# Reading a nanobody interface with a LytTR domain, swap by swap

The target is an HTH LytTR-type domain-containing protein, or one domain of it: MRTVLKATCGKHSKEISVSQITHFVAEDKYVIAYYPDGVLVLNETLKALEAELADEFIRAHRKALVRRSLISMFKTRPDDSQAGEVLLLGTENWIPVSRSHSAQIKSAMGA

The starting binder is a nanobody (VHH): EVQLVESGGGVVQPGGSLRLSCAASGFTFSDYSMHWVRQAPGKGPEWVSSISFNGRATLYADSVKGRFTISRDNSKNTLYLQMNSLRPEDTALYYCARTEISSKPRVGGHGSFKYSSQGTLVTVSS

Predicted complex (target, then binder):
């Protein structure tokens, strides 16, 4: 498993340790790796990152993979009791949790 | 009104230690995640560390991981940063911050930091 993510932006490459990444988001043909001071744009798939980093990250949404240890709150959506939202440290943002992933997210927080 | 007051800065030699404090008032401290941000002379703000509202989750910038420890005492409305093995590049004005949390969920993006007005200066020089 890798510990550093590398990305090229124009003429420059940028490296950020995986330990700083709060979540990954699929956007068009790229995956955006978020950390508190910025982002990296990756030429990888969310599915591949999920498989490689499964110990540290969990799927919250078809487009979002979030760091397990940074999930600070979960709440059920008022309009859909099977769906939810998680508050993720470092983003300070509620990330939507799809119906198919809610049980796994709830279980990960209970531990 | 929200107030964040930093203290504990000073001049220290490389390899030394300092403990910063941030006293919070004007809001329910235990409801908010808290952060340390620093700004070196002539540079933009750099995020240092974050801690969740209940203290159970922490996150550190690569440049400080293993040397700095963020903590909080919700009974005293106080945030702390223990800084060990200080280096000249740690010289900066240090701010504590409360993040404004987005009201709508979204898969991407960042929150914004709400900084105090003052900060505490840390100078690491021989």

The site includes the target's Leu89 to Trp94 loop, a second loop at Pro36, and strands carrying His23, Val25 and His61. The nanobody's long third binding loop, CDR3, reaches across this surface, while its framework meets the target around Gln20 and Pro36. Numbering is sequential along each chain.

Every structure and outcome here comes from computer prediction, with nothing measured at the bench. Each candidate makes one swap in the parent sequence, the best nanobody up to that point.

## 1. Ala57 to Ser

Swapping Ala57 to Ser makes the modelled interaction much weaker. The alanine rests against target Leu70, a greasy neighbour that may suit a methyl group better than a hydroxyl. The candidate cannot be placed reliably on the target, so that explanation is tentative. Alanine stays.

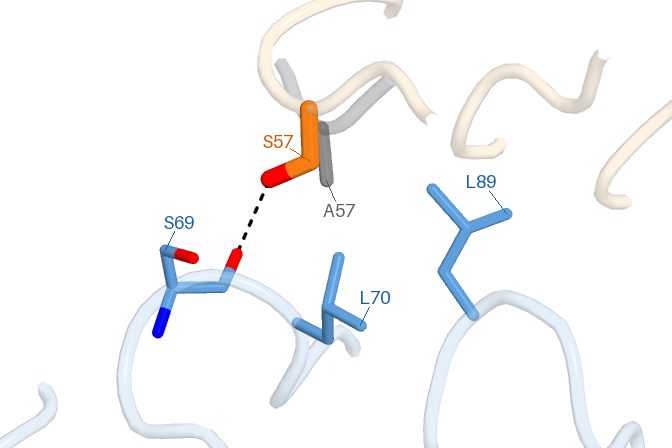
Ala57 to Ser near target Ser69, Leu70 and Leu89, with the old side chain gray, the new one orange and target residues blue. These views use one predicted model apiece and draw its polar contacts as dashes; only those that persist from model to model count as bonds in the text.

## 2. Gly111 to Leu

Changing Gly111 to Leu strengthens the modelled interaction, and the swap joins the parent sequence. Glycine offers only a backbone hydrogen bond to target Thr91. Leucine bonds to the backbone of target Pro36 instead and nestles against Pro36, Gly90, Thr91 and Glu92.

Binder Ser102 and Ser112 gain hydrogen bonds to target Glu92, while binder Ser33, Gly109 and His110 give up bonds. Filling the space between the target's loops apparently outweighs those losses.

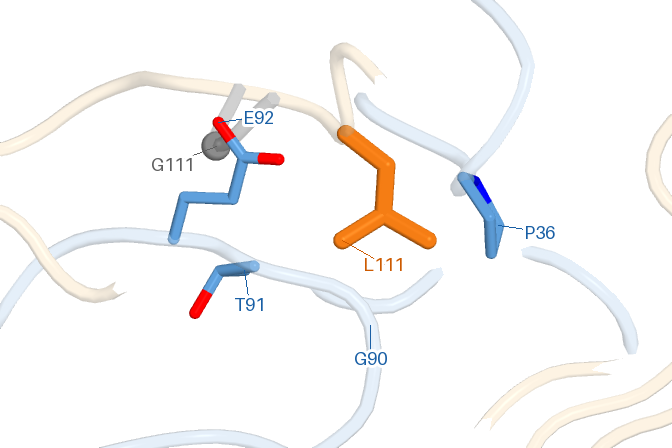
Gly111 to Leu among target Pro36, Gly90, Thr91 and Glu92.

## 3. Ser33 to Glu

With Ser33 swapped to Glu, the candidate scores below the parent sequence and is dropped. Serine only grazes target Leu89, whereas glutamate presses against it, probably an awkward place for a charge. Binder Val107 also loses its backbone hydrogen bond to target His23.

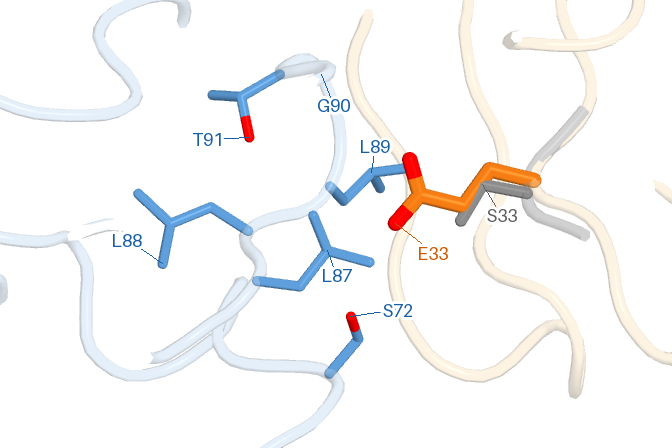
Ser33 to Glu near target Ser72 and Leu87 through Thr91.

## 4. Val107 to Phe

Val107 to Phe makes the modelled interaction much stronger and is carried forward. This CDR3 valine sits against target Val25, His61 and Pro96. Phenylalanine keeps those contacts and the backbone hydrogen bond to target His23, and also reaches Lys63 and Ala64. Its broad ring likely covers the patch more completely. Nearby, binder Pro105 gains contact with target Pro96.

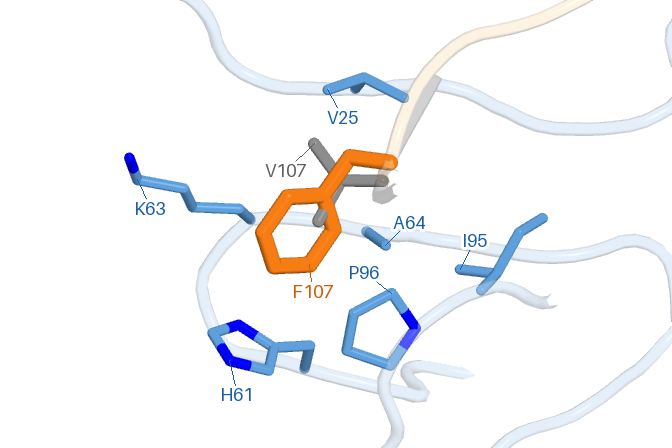
Val107 to Phe beside target Val25, His61, Lys63, Ala64 and Pro96.

## 5. Ile101 to Asn

Swapping Ile101 to Asn scores far below the parent sequence. Early in CDR3, isoleucine lies against target Leu87, Glu92 and Trp94. Asparagine merely brushes the first two and loses the tryptophan. A polar amide seems a poor substitute beside those hydrophobic side chains, and isoleucine remains.

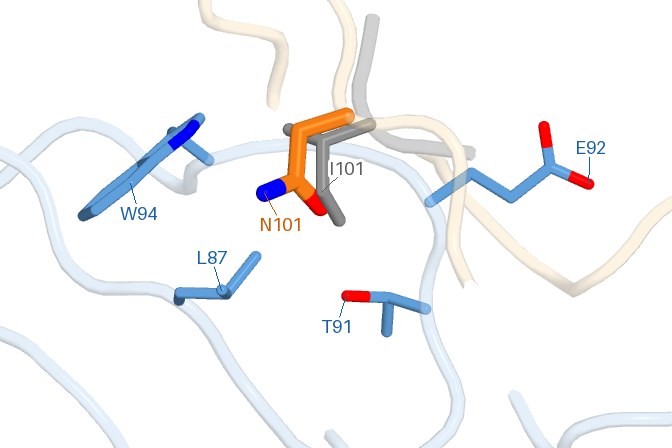
Ile101 to Asn with target Leu87, Thr91, Glu92 and Trp94.

## 6. Leu59 to Gln

The modelled interaction gets weaker when Leu59 changes to Gln, so leucine is kept. Just past the second binding loop, it touches target Pro36, Leu70 and Leu89. Glutamine retains only Leu70 and adds a hydrogen bond to the backbone of target Gln20. That bond apparently cannot repay the lost hydrophobic contact.

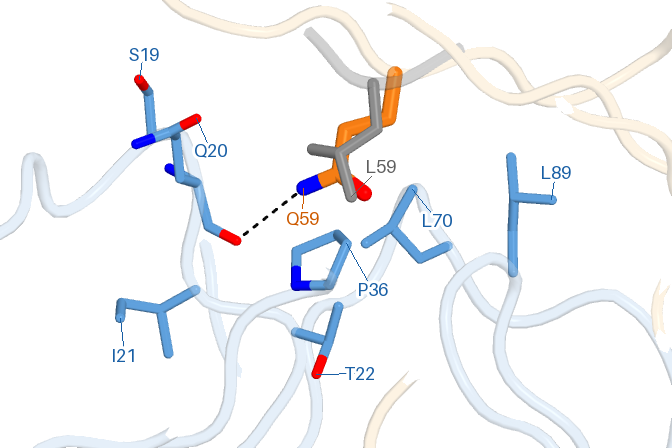
Leu59 to Gln near target Gln20, Pro36, Leu70 and Leu89.

## 7. Gly108 to Pro

Gly108 to Pro scores far below the parent sequence and is discarded. Glycine skims target His23, Val25, Tyr34 and Asn93. Proline makes firmer contact with His23, but distant binder residues Trp47, Ser52 and Asp62 lose contacts. Its ring restricts the backbone, which may reshape CDR3 and shift how the whole nanobody sits.

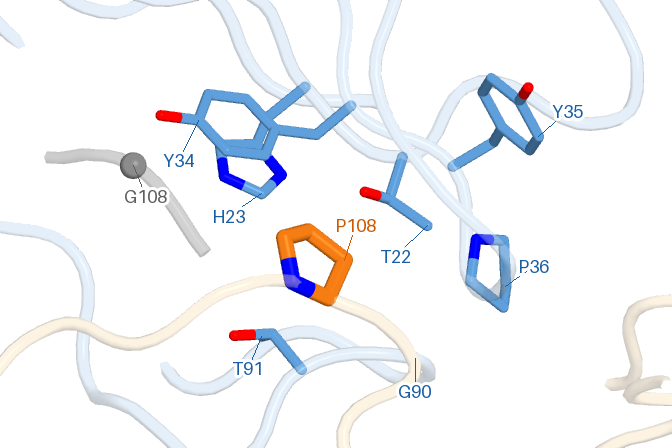
Gly108 to Pro near target His23, Tyr34 and Thr91, with the old binder laid onto the new pose.

## 8. Phe107 to Ser

Changing Phe107 to Ser sharply weakens the modelled interaction. The ring's contacts around target Val25, His61 and Pro96 disappear along with the bond to His23, and serine finds no lasting partner. It is probably too small and polar to hold the loop on this patch. The parent sequence is unchanged.

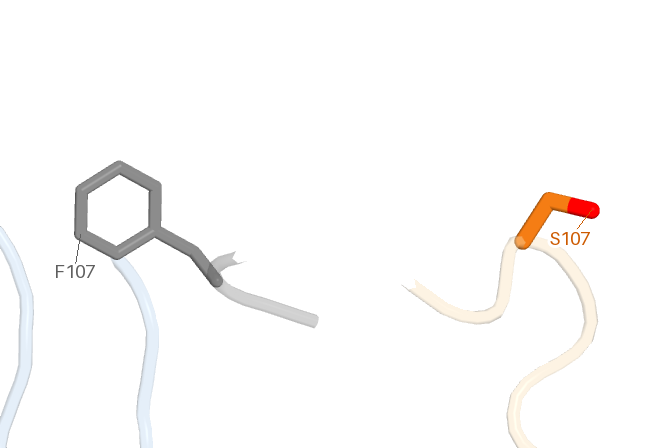
Phe107 to Ser, with the old binder laid onto the new pose and no target residue close enough to draw.

## 9. His110 to Pro

The His110 to Pro candidate scores below the parent sequence and is set aside. Histidine leans on the target's Pro36 and Gly38, while proline leaves both and only grazes Glu92. The cost could come from the missing side chain, a stiffer backbone, or both.

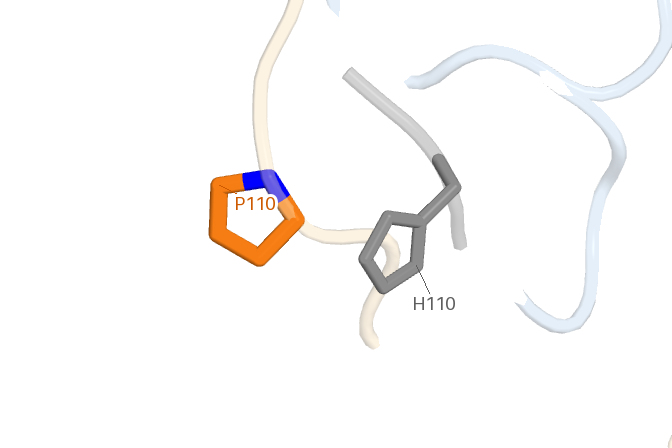
His110 to Pro, with the old binder overlaid on the new pose and no target residue within drawing range.

## 10. Gly109 to Ser

Swapping Gly109 to Ser leaves the modelled interaction about the same, so glycine stays. Glycine lightly touches target His23, Tyr34, Thr91 and Asn93. Serine settles against Thr91 and hydrogen bonds to Asn93 and the Glu92 backbone, but binder His110 loses contact with target Pro36. The gains and the loss may cancel.

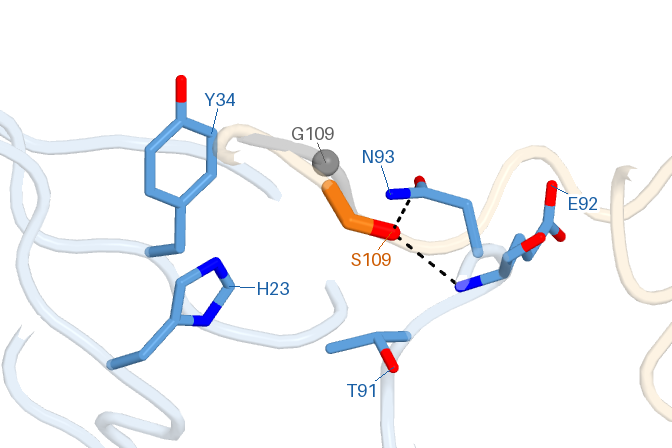
Gly109 to Ser among target His23, Tyr34, Thr91, Glu92 and Asn93.

## 11. Phe107 to Gln

With Phe107 changed to Gln, the modelled interaction gets much weaker, and the swap is rejected. Glutamine keeps no stable hold on the patch the ring covers, and binder Pro105 comes away from target Glu85, Trp94 and Pro96. A polar side chain longer than serine still falls short, suggesting that hydrophobic bulk anchors this stretch of CDR3.

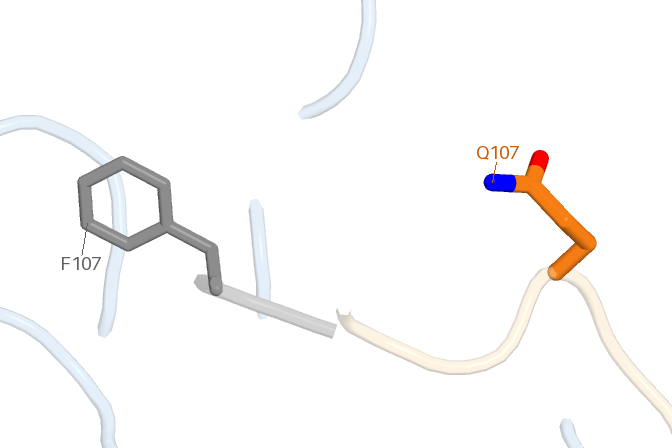
Phe107 to Gln, with the old binder laid onto the new pose and no target residue near enough to show.

## 12. Arg106 to Lys

Arg106 to Lys scores about level with the parent sequence, which keeps arginine. Both residues rest against target Asn93 and use their backbone to hydrogen bond with Asn93 and Trp94. That reliance on main-chain atoms may explain why one long, positive side chain can replace another.

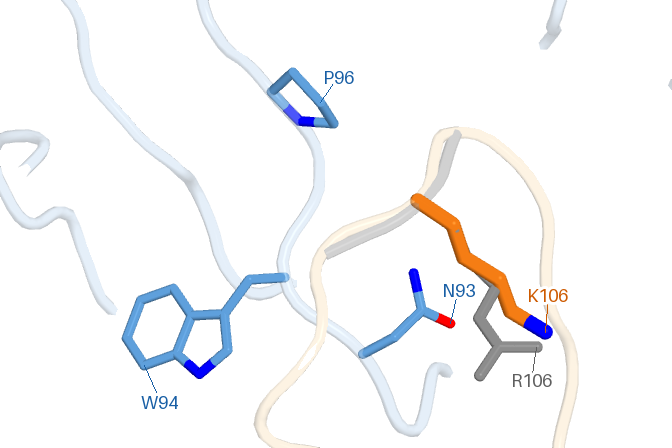
Arg106 to Lys beside target Asn93, Trp94 and Pro96.

## 13. Ser102 to Thr

Changing Ser102 to Thr makes little difference to the modelled interaction and is not carried forward. Threonine preserves the backbone-to-backbone hydrogen bond with target Glu92 and adds a side-chain bond to the same backbone. The addition may bring little because these groups could otherwise bond to water.

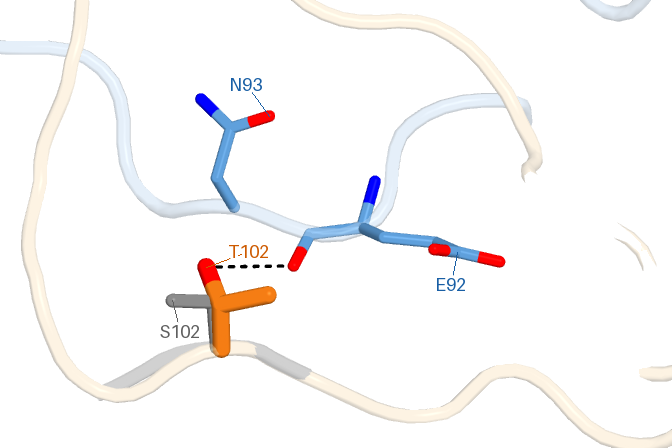
Ser102 to Thr next to target Glu92 and Asn93.

## 14. Phe107 to Trp

Swapping Phe107 to Trp scores below the parent sequence, so phenylalanine remains. Tryptophan touches the same target residues, Val25, His61, Lys63, Ala64 and Pro96, and keeps the bond to His23. The contacts do not explain the drop, though the larger ring may fit less comfortably.

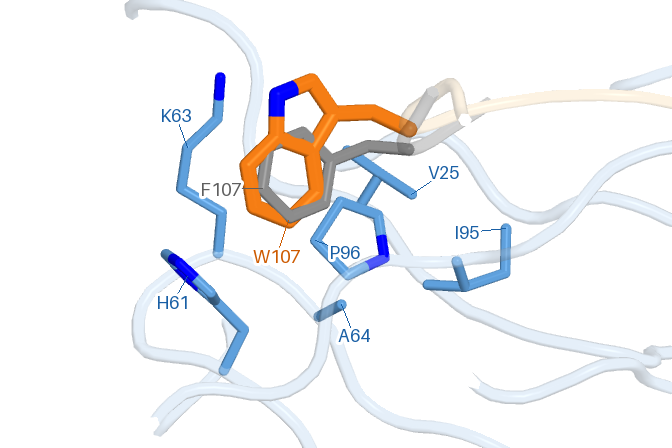
Phe107 to Trp with target Val25, His61, Lys63, Ala64 and Pro96.

## 15. Ile101 to Lys

Ile101 to Lys makes the modelled interaction far weaker and is dropped. Isoleucine's contacts with target Leu87, Glu92 and Trp94 shrink to a faint touch on Glu92, with no salt bridge despite the opposite charges. As with asparagine here, binder Leu111 also stops pressing on target Glu92. Both results point to a need for a nonpolar side chain.

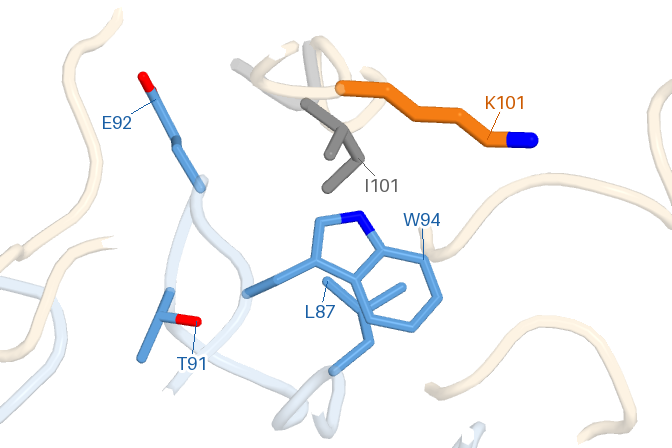
Ile101 to Lys near target Leu87, Thr91, Glu92 and Trp94.

## 16. Leu111 to Ser

The Leu111 to Ser candidate scores far below the parent sequence, and leucine stays. Serine hydrogen bonds to the backbone of target Thr91 but no longer spans Pro36 and the Gly90 to Glu92 stretch. Binder Ser102 and Ser112 lose their backbone bonds to target Glu92. The pattern resembles that of glycine here, supporting the idea that leucine's bulk organizes the surrounding contacts.

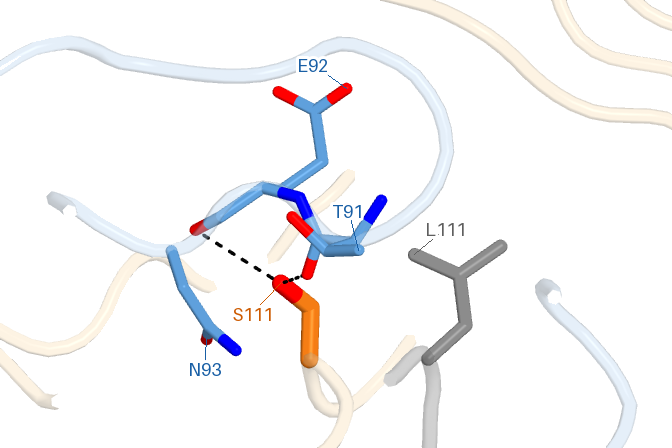
Leu111 to Ser near target Thr91, Glu92 and Asn93, with the old binder laid onto the new pose.

## 17. Gly109 to Phe

The modelled interaction weakens greatly when Gly109 changes to Phe, so glycine is retained. Where glycine hardly meets the target, the ring lies against its His23, Tyr34, Gly90 and Thr91. However, binder His110 loses target Pro36 and Gly38, and binder Asp62 loses a bond to target Ser17. Since serine is tolerated, crowding is the likely problem.

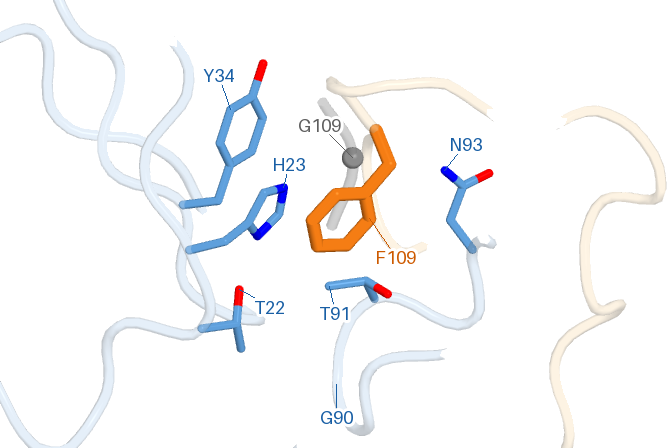
Gly109 to Phe among target His23, Tyr34, Gly90 and Thr91.

## 18. Ile51 to Leu

Swapping Ile51 to Leu scores about the same as the parent sequence and is not kept. At the start of the second binding loop, either residue only brushes target Leu89. A similar side chain in so marginal a contact probably has little to change.

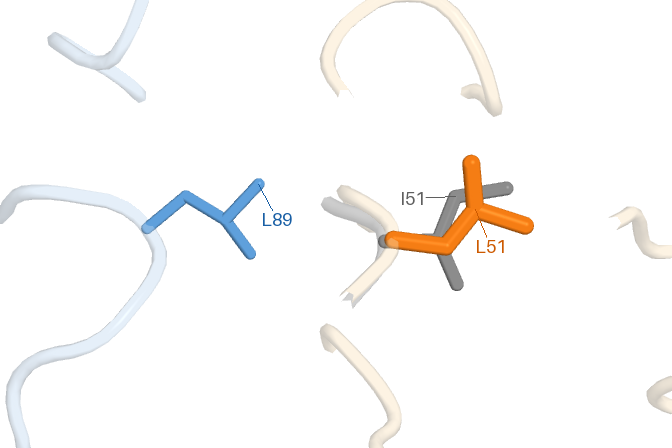
Ile51 to Leu beside target Leu89.

## What this target wants from a binder

The best design carries Gly111 to Leu and Val107 to Phe. It scores far above the start, and its interface is predicted with confidence.

Its sequence: EVQLVESGGGVVQPGGSLRLSCAASGFTFSDYSMHWVRQAPGKGPEWVSSISFNGRATLYADSVKGRFTISRDNSKNTLYLQMNSLRPEDTALYYCARTEISSKPRFGGHLSFKYSSQGTLVTVSS

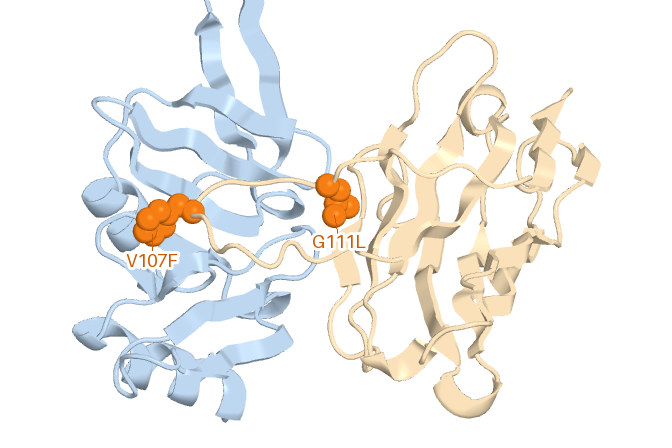
The final complex, with the target pale blue, the binder pale orange and the changed side chains, Phe107 and Leu111, as orange spheres.

The predictions favor well-fitted hydrophobic side chains in CDR3. Binder Phe107 covers the patch around target Val25, His61 and Pro96, where it outperforms both valine and tryptophan. Binder Leu111 spans the target's Pro36 and Glu92 loops, and binder Ile101 meets target Leu87 and Trp94. Outside CDR3, the predictions favor nonpolar residues at binder positions 57 and 59, near target Leu70.

Between the anchors, they favor glycine over proline at binder position 108, a small residue at 109 and histidine over proline at 110. Backbone hydrogen bonds from binder positions 102 and 106 line the target's Glu92 to Trp94 stretch, and conservative swaps there, or at binder position 51, change little.

The swaps to avoid, by these predictions, put polar or charged groups at the hydrophobic anchors, glutamate at binder position 33, or a large ring at 109. An added hydrogen bond does not make up for lost hydrophobic packing in any candidate here.